# Designing a minibinder for a Corynebacterium DUF3349 protein

The target is a DUF3349 domain-containing protein from Corynebacterium.

Target sequence: MNKDFFSWVEEYLADGDWPSLYDVYRFFGYDPFAPTREEIAASINAIFATGKLKIMLVNPVIKKVFTPGEADVEEVIEEVASQDPDFSMMAYFIDVIKD

Starting binder: SKKKKEYRKKLKVLRDDIKELEEKIAQLKNVSPEEIKKLKSAVDYLKEMVEALEELIEESDDLEANEEAIEDLMKASNKMAKIIDALANQ

Predicted structure:
């Protein structure tokens, strides 16, 4: 599962697209307009389990980047789940961690 | 400065792109009213972030941060366009 997911992210980025949490929910077969808290948690855990992906908040005033090993996973889940689901669509994006 | 003039041009293009997103959402037919509401809210978030960046570039001379923020918002707008186009073609 995680290998298939990471490969999908790499292909997505190689095609010039930038995956948001909307795309991650769709990849796992969840409703991206109304993911449950459990589905949000599963998605974030899958992202961090790769050890190679970060989650980025898109906000010109507030810079937030969540990386595996540094971020508290439960805090990230709570931040995403506490937001209006609409913000997950546009506020949180996935990228590969660079050296 | 010359860089701020360049940033204003990019942000004007971005505002025009956001207007196009709003128009495309209004044309969607096979999307529920609740999903339309969520798409509108997402585009409103993007619009608010552009407004915040317009103010920030006038007050800040941090060219690297300003350039990165503009690029991020352009990518986010392009992503929203892809989501809306996919929904229009379902």
């Amino acid at each position: 599962m995680n290998k298939d997911f990471f490969s999908w992210v790499e292909e997505y980025l190689a095609d010039g697209d930038w995956p948001s949490l909307y795309d991650v929910y769709r990849f796992f077969g969840y409703d991206p307009f109304a993911p449950t808290r459990e589905e949000i948690a599963a998605s974030i855990n899958a992202i961090f389990a790769t050890g190679k992906l970060k989650i980025m908040l898109v906000n010109p005033v507030i810079k937030k980047v969540f990386t595996p090993g540094e971020a508290d996973v439960e805090e990230v889940i709570e931040e995403v789940a506490s937001q209006d689901p609409d913000f997950s669509m546009m506020a949180y994006f996935i990228d590969v961690i660079k050296d | 400065s010359k860089k701020k003039k360049e940033y204003r041009k990019k942000l004007k293009v971005l505002r025009d792109d956001i207007k196009e997103l709003e128009e495309k959402i209004a044309q969607l037919k096979n999307v529920s009213p609740e999903e339309i509401k969520k798409l509108k809210s997402a585009v409103d978030y993007l619009k608010e972030m552009v407004e915040a960046l317009e103010e920030l570039i006038e007050e800040s001379d941090d060219l690297e941060a300003n350039e990165e923020a503009i690029e991020d918002l352009m990518k986010a707008s392009n992503k929203m366009a892809k989501i809306i186009d996919a929904l229009a073609n379902q």

All structures and outcomes here are computed predictions, with no binding measured.

## Around the target's F33 and F93

The first trial replaces binder E with I at position 68 and L with M at 87. E68 forms a salt bridge with target K63, while L87 grazes target Y22 and F33. Does the pair raise predicted binding?

It doesn't; it lowers it, and the starting design remains the parent. M87 packs against F33, but I68 has no lasting target contact. Losing the salt bridge may be the cost.

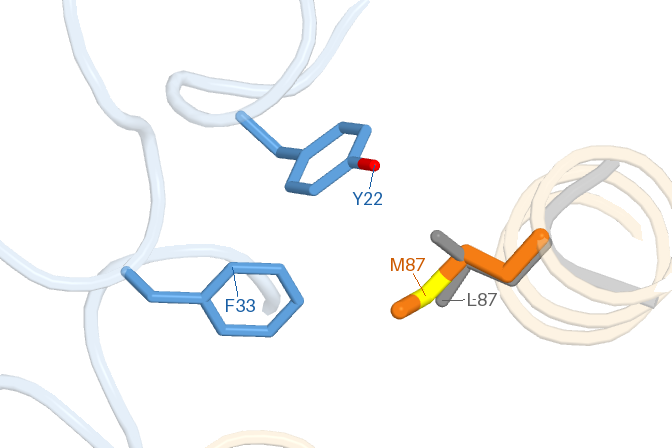
L to M at position 87 near target Y22 and F33, with the old side chain gray, the new one orange and target residues blue. Dashes in these pictures mark polar contacts in a single prediction; some don't hold up in repeat predictions, and the text doesn't count them.

Binder E35 lies against target F33, near the like-charged D31, and binder A76 touches target F93. Is a variant with E to D at position 35 and A to L at 76 predicted to bind worse than the parent?

Yes, it is worse. D35 keeps F33 and avoids D31, while L76 reaches target V58, M90 and F93. These added contacts don't explain the loss, though leucine may be too bulky here.

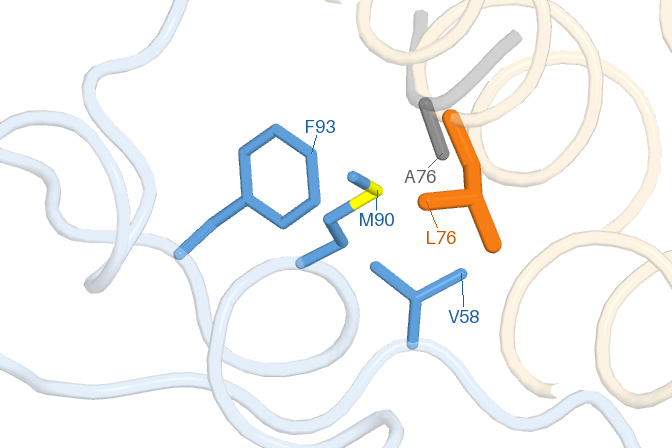
A to L at position 76, with target V58, M90 and F93.

Binder Y45 hydrogen-bonds to the backbone of target V58 and rests on F87, M90 and A91. Binder K79 hydrogen-bonds to target Y12, pairs with D17 and D23, and touches F93. Is the design improved by Y to E at position 45 and K to F at 79?

It appears not; predicted binding worsens greatly, and no reliable bound arrangement emerges. Either change could be responsible: one puts a charge beside nonpolar residues, and the other removes a charge that complements the target's aspartates.

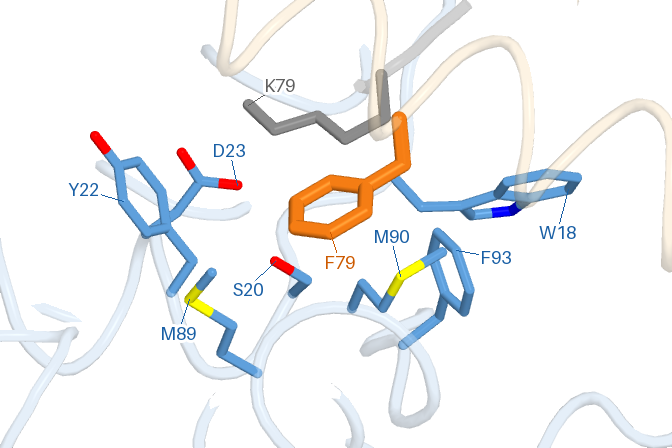
K to F at position 79, with target W18, S20, Y22, D23, M89, M90 and F93.

Binder E35 and L87 both border target F33. True or false: with E to D at position 35 and L to F at 87, the design is predicted to bind less well than the parent?

False; it binds about as well, and the parent stays. F87 of the binder packs against F33 while D35 loses contact, and binder Y45 shifts its hydrogen bond to target D84. Gains and losses may cancel.

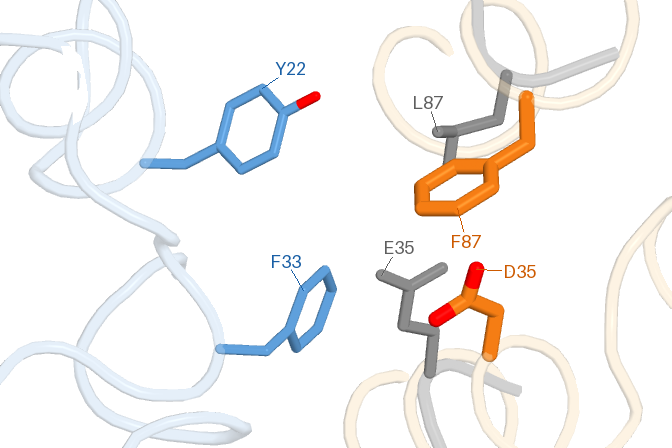
L to F at position 87 and E to D at 35, with target Y22 and F33.

## Helix 2 and the target's D84 and D86

Binder K38 touches target F33 and D86 and hydrogen-bonds to the F33 backbone, while binder S41 rests against D86. Where does a variant with K to H at position 38 and S to N at 41 land relative to the parent?

Above it in predicted binding, so it becomes the new parent. H38 and N41 both hydrogen-bond to D86, and binder Y45 trades the target's V58 backbone for D84. Well-placed donors probably suit these carboxylates, though the credit cannot be divided between the replacements.

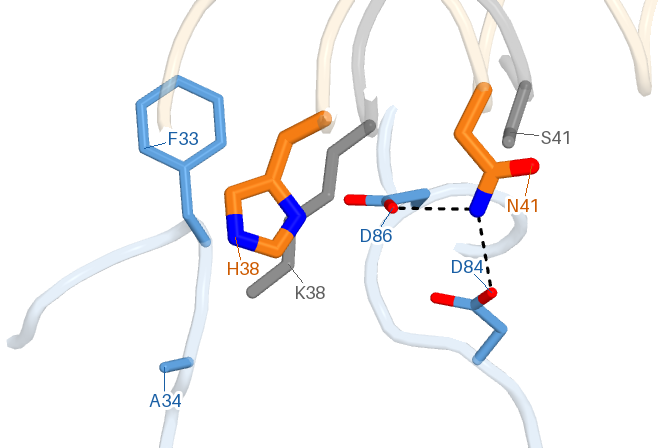
K to H at position 38 and S to N at 41, with target F33, A34, D84 and D86.

Binder Y45 now hydrogen-bonds to target D84 and lies against D86 and F87, whereas binder K12 has no lasting target contact. Is the design a worse binder after K to Q at position 12 and Y to H at 45?

No, it is predicted to bind about the same, and the parent is kept. Q12 stays clear of the target, and H45 reproduces tyrosine's contacts, plausibly because it also combines a ring with a hydrogen-bond donor.

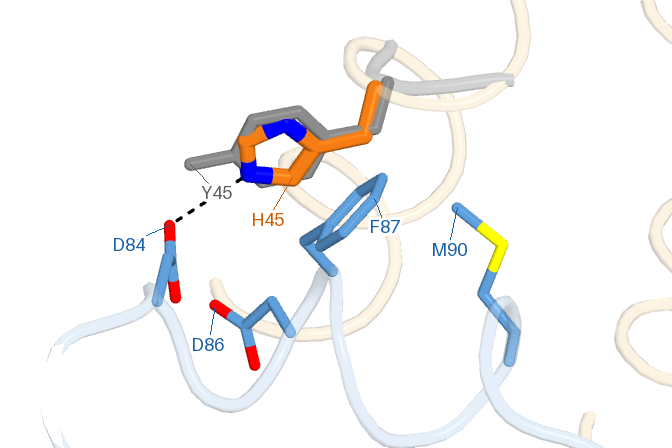
Y to H at position 45, with target D84, D86, F87 and M90.

The next trial pairs Y to H at position 45, beside target D84, with A to V at 69, where alanine only brushes target P60. Does this raise predicted binding?

It doesn't; it lowers it. H45 again keeps tyrosine's contacts, and V69 packs against P60. Some binder packing on target M89 and M90 disappears, but it also did in the previous trial, so the contacts leave the drop unexplained.

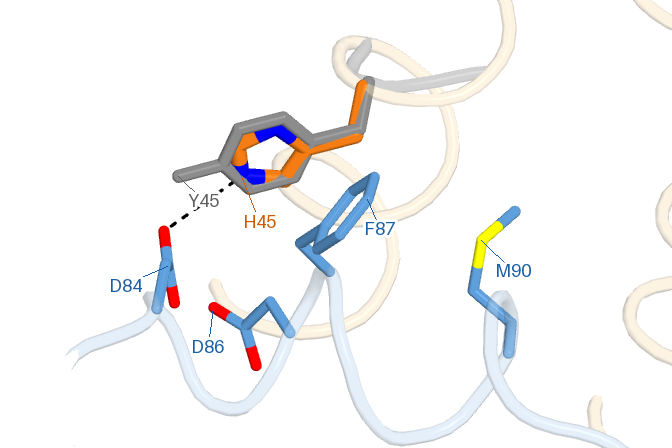
Y to H at position 45, shown beside target D84, D86, F87 and M90.

## From the target's M90 to W18 and P60

Binder A42 sits against target D86 and M89, and binder A76 against target M90. Is the variant with A to P at position 42 and A to S at 76 worse at binding than the parent?

Yes, it is predicted to be far worse. P42 touches D86 and M90, S76 touches target F93, and binder E35 and L39 lose target F33. Proline may distort helix 2, and serine may be too polar for its surroundings.

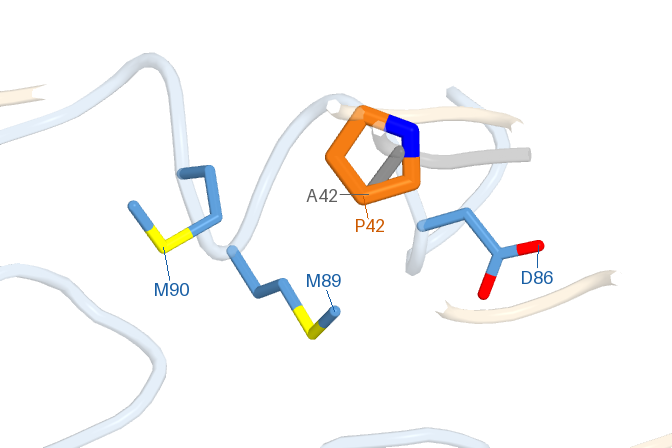
A to P at position 42, with target D86, M89 and M90.

Binder D72 touches target V58 and forms a salt bridge with K63, while binder K75 lies on target W18. Is the design improved by D to L at position 72 and K to A at 75?

It appears not; predicted binding hardly changes, and neither replacement is kept. L72 packs against target W18, V58 and F93, and A75 against W18 and F93. Nonpolar contact may compensate for the missing salt bridge.

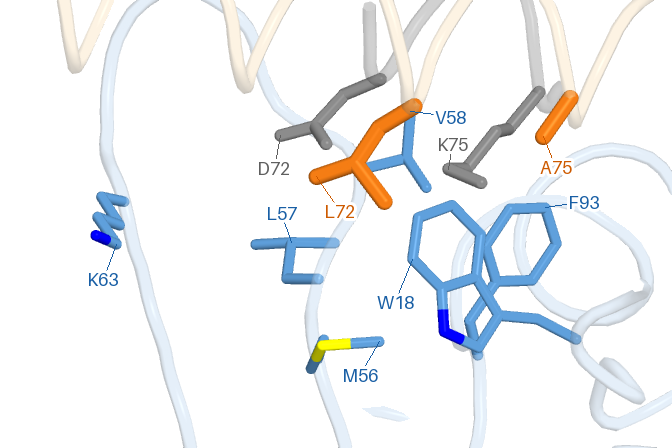
D to L at position 72 and K to A at 75, with target W18, M56, L57, V58, K63 and F93.

Another trial takes the same alanines, binder A42 by target D86 and M89 and binder A76 by M90. True or false: with A to E at position 42 and A to S at 76, the design no longer binds as well as the parent?

True; it is predicted to bind far less well. E42 touches target F33, M89 and M90 but brings its negative charge close to D86, a likely source of repulsion. S76 hydrogen-bonds to the M90 backbone, while binder K79 and M80 lose packing on the methionines.

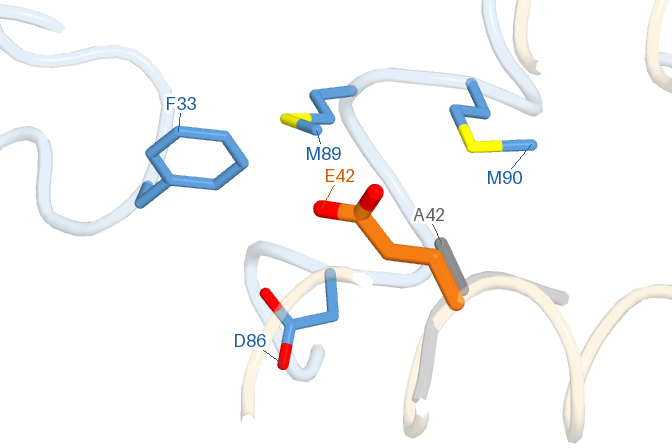
A to E at position 42, with target F33, D86, M89 and M90.

Binder L53 rests on target P60, along the helix from A42 and its neighbours, target D86 and M89. Where does a variant with A to E at position 42 and L to H at 53 land?

Far below the parent in predicted binding, with no dependable placement on the target. H53 may contribute, but every trial altering position 42 fares very badly, suggesting that this spot needs a small, uncharged, helix-friendly residue.

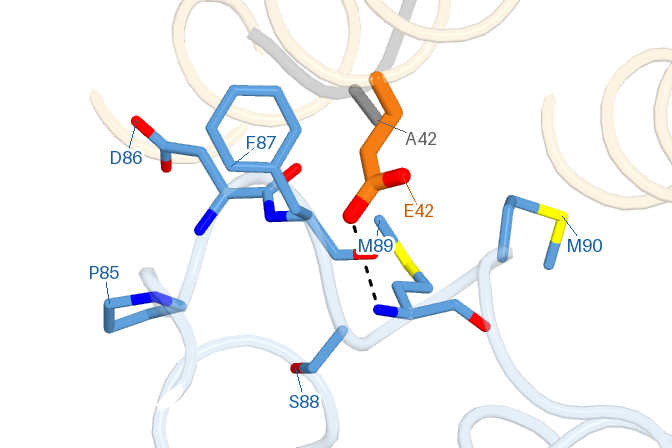
A to E at position 42, with target P85, D86, F87, S88, M89 and M90.

Binder K10 makes no lasting target contact, and binder A69 just grazes target P60. Is the design a worse binder after K to E at position 10 and A to V at 69?

No, it is predicted to bind better and becomes the parent. Neither new residue holds a target contact, though binder A42 shifts onto target M90, A52 meets P60 and D72 meets W18. The effect may be indirect. Since V69 also appeared in a losing pair, it cannot be called helpful by itself.

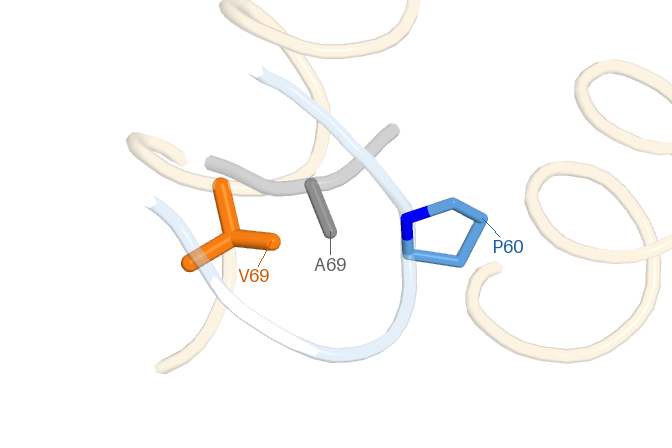
A to V at position 69, with target P60.

## Helix 3 and the edges of the site

Binder A86 lightly touches target Y22, and binder L87 now packs against target Y22, F33 and M89. Do A to R at position 86 and L to K at 87 raise predicted binding?

They don't; they lower it. R86 packs on Y22 but approaches the target's positive R26, and K87 retains only F33. Charge repulsion and lost nonpolar packing could both contribute.

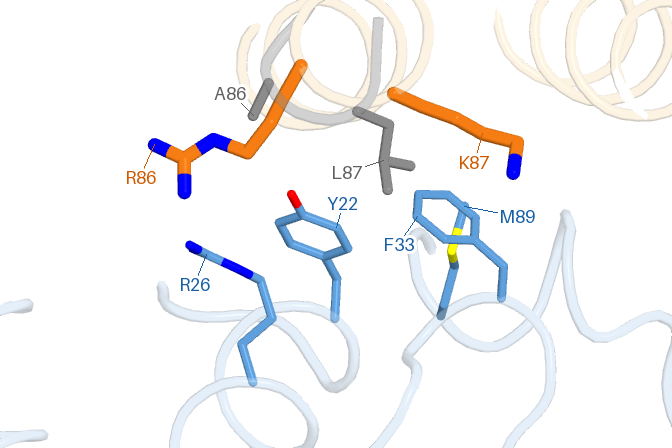
L to K at position 87 and A to R at 86, with target Y22, R26, F33 and M89.

Binder K79 hydrogen-bonds to target Y12, pairs with D23 and touches F93, while binder L87 spans target Y22, F33 and M89. Is the variant with K to H at position 79 and L to V at 87 worse than the parent?

Yes, its predicted binding is worse. H79 hydrogen-bonds to target D17, S20, D23 and the W18 backbone, but the salt bridge is gone, and the shorter V87 misses M89. Neutral hydrogen bonds may not make up for those losses.

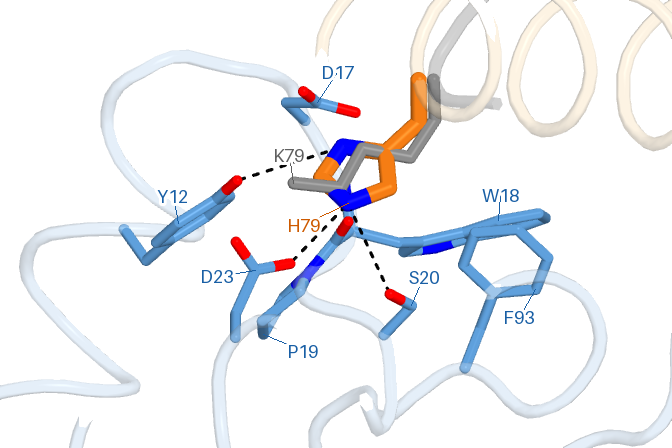
K to H at position 79, with target Y12, D17, W18, P19, S20, D23 and F93.

Binder I83 nestles against target Y22 and M90, and binder A86 skims Y22. Is the design improved by I to M at position 83 and A to K at 86?

It appears not; predicted binding worsens sharply. Both new residues keep the old partners, while binder N41 loses its hydrogen bond to target D84 and L87 loses M89. Similar losses accompanied the milder previous drop, so the contacts don't account for the size of this one.

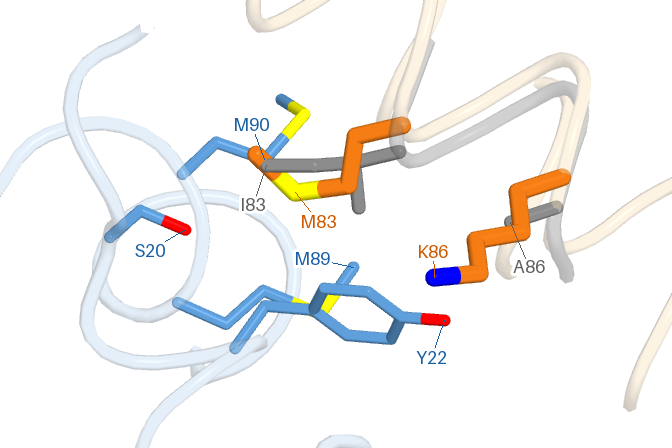
I to M at position 83 and A to K at 86, with target S20, Y22, M89 and M90.

Binder K82 forms a salt bridge with target D17, and binder Q90 barely reaches target R26. True or false: with K to R at position 82 and Q to E at 90, the design binds less well than the parent?

True, according to the prediction. R82 keeps D17 and hydrogen-bonds to the target's G16 backbone, and E90 pairs with R26. These favorable-looking contacts don't explain the decline, although binder A42, A52 and D72 lose the contacts they gained when this parent arose.

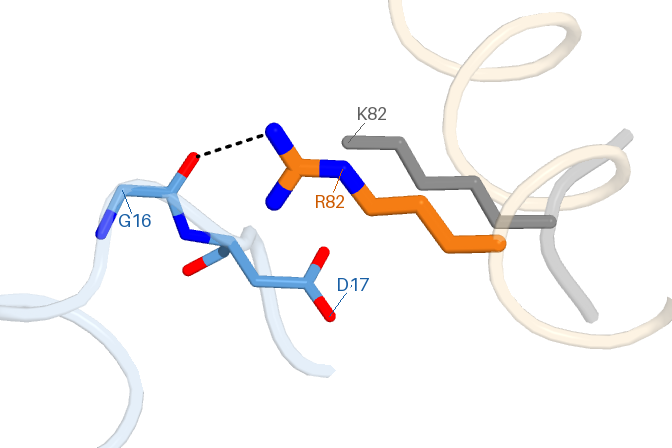
K to R at position 82, with target G16 and D17.

Binder E35 brushes target F33, and binder L73 lies against target N59 and P60. Where does a variant with E to H at position 35 and L to I at 73 land?

On par with the parent in predicted binding, so the parent stays. H35 packs on F33, while I73 keeps P60 but loses N59, perhaps an even exchange.

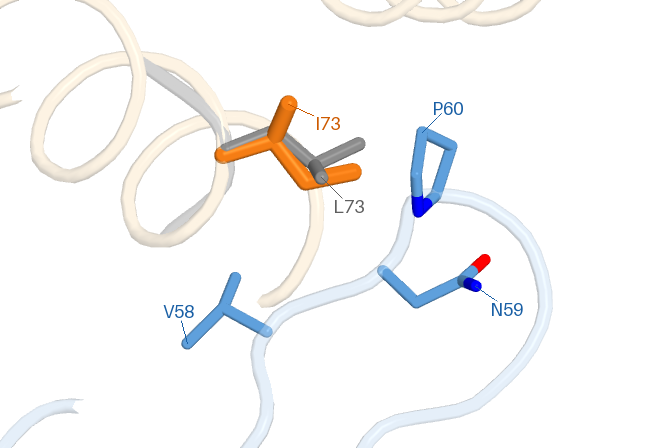
L to I at position 73, with target V58, N59 and P60.

## What this target wants

The best design is predicted to bind better than the start. It carries K to E at position 10, K to H at 38, S to N at 41 and A to V at 69.

Final binder: SKKKKEYRKELKVLRDDIKELEEKIAQLKNVSPEEIKHLKNAVDYLKEMVEALEELIEESDDLEANEEVIEDLMKASNKMAKIIDALANQ

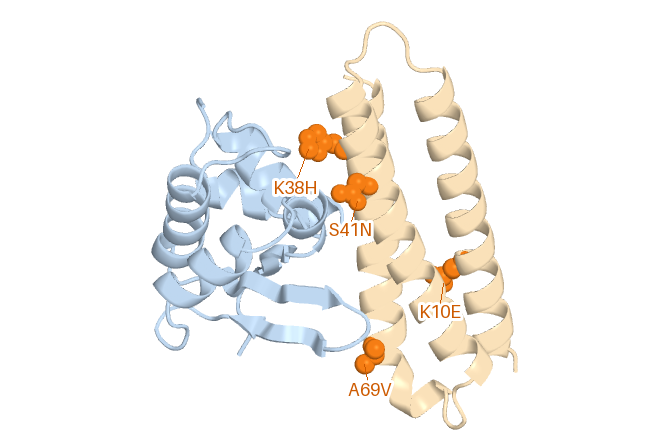
The final complex, with the target pale blue, the binder pale orange and side chains that differ from the start as orange spheres.

Because replacements came in pairs, preferences at single positions remain inferences. On binder helix 2, the predictions favor hydrogen-bond donors facing target D84 and D86: H38, N41 and tyrosine, or possibly histidine, at 45. On helix 3, they favor keeping K79 and K82 opposite target D23 and D17.

The rest is largely nonpolar. The predictions favor small alanines at binder positions 42 and 76, beside target M90 and F93, and larger hydrophobic residues at 80, 83, 84 and 87 against target Y22, F33, M89 and M90. Binder M49 and L73 cover target P60, while positions 35, 72 and 75 appear more tolerant.

The predictions argue against proline or glutamate at binder position 42, serine or leucine at 76, losing the charge at 79, long positive side chains at 86, and a shorter or charged residue at 87. Extra contacts alone are no guarantee of better predicted binding.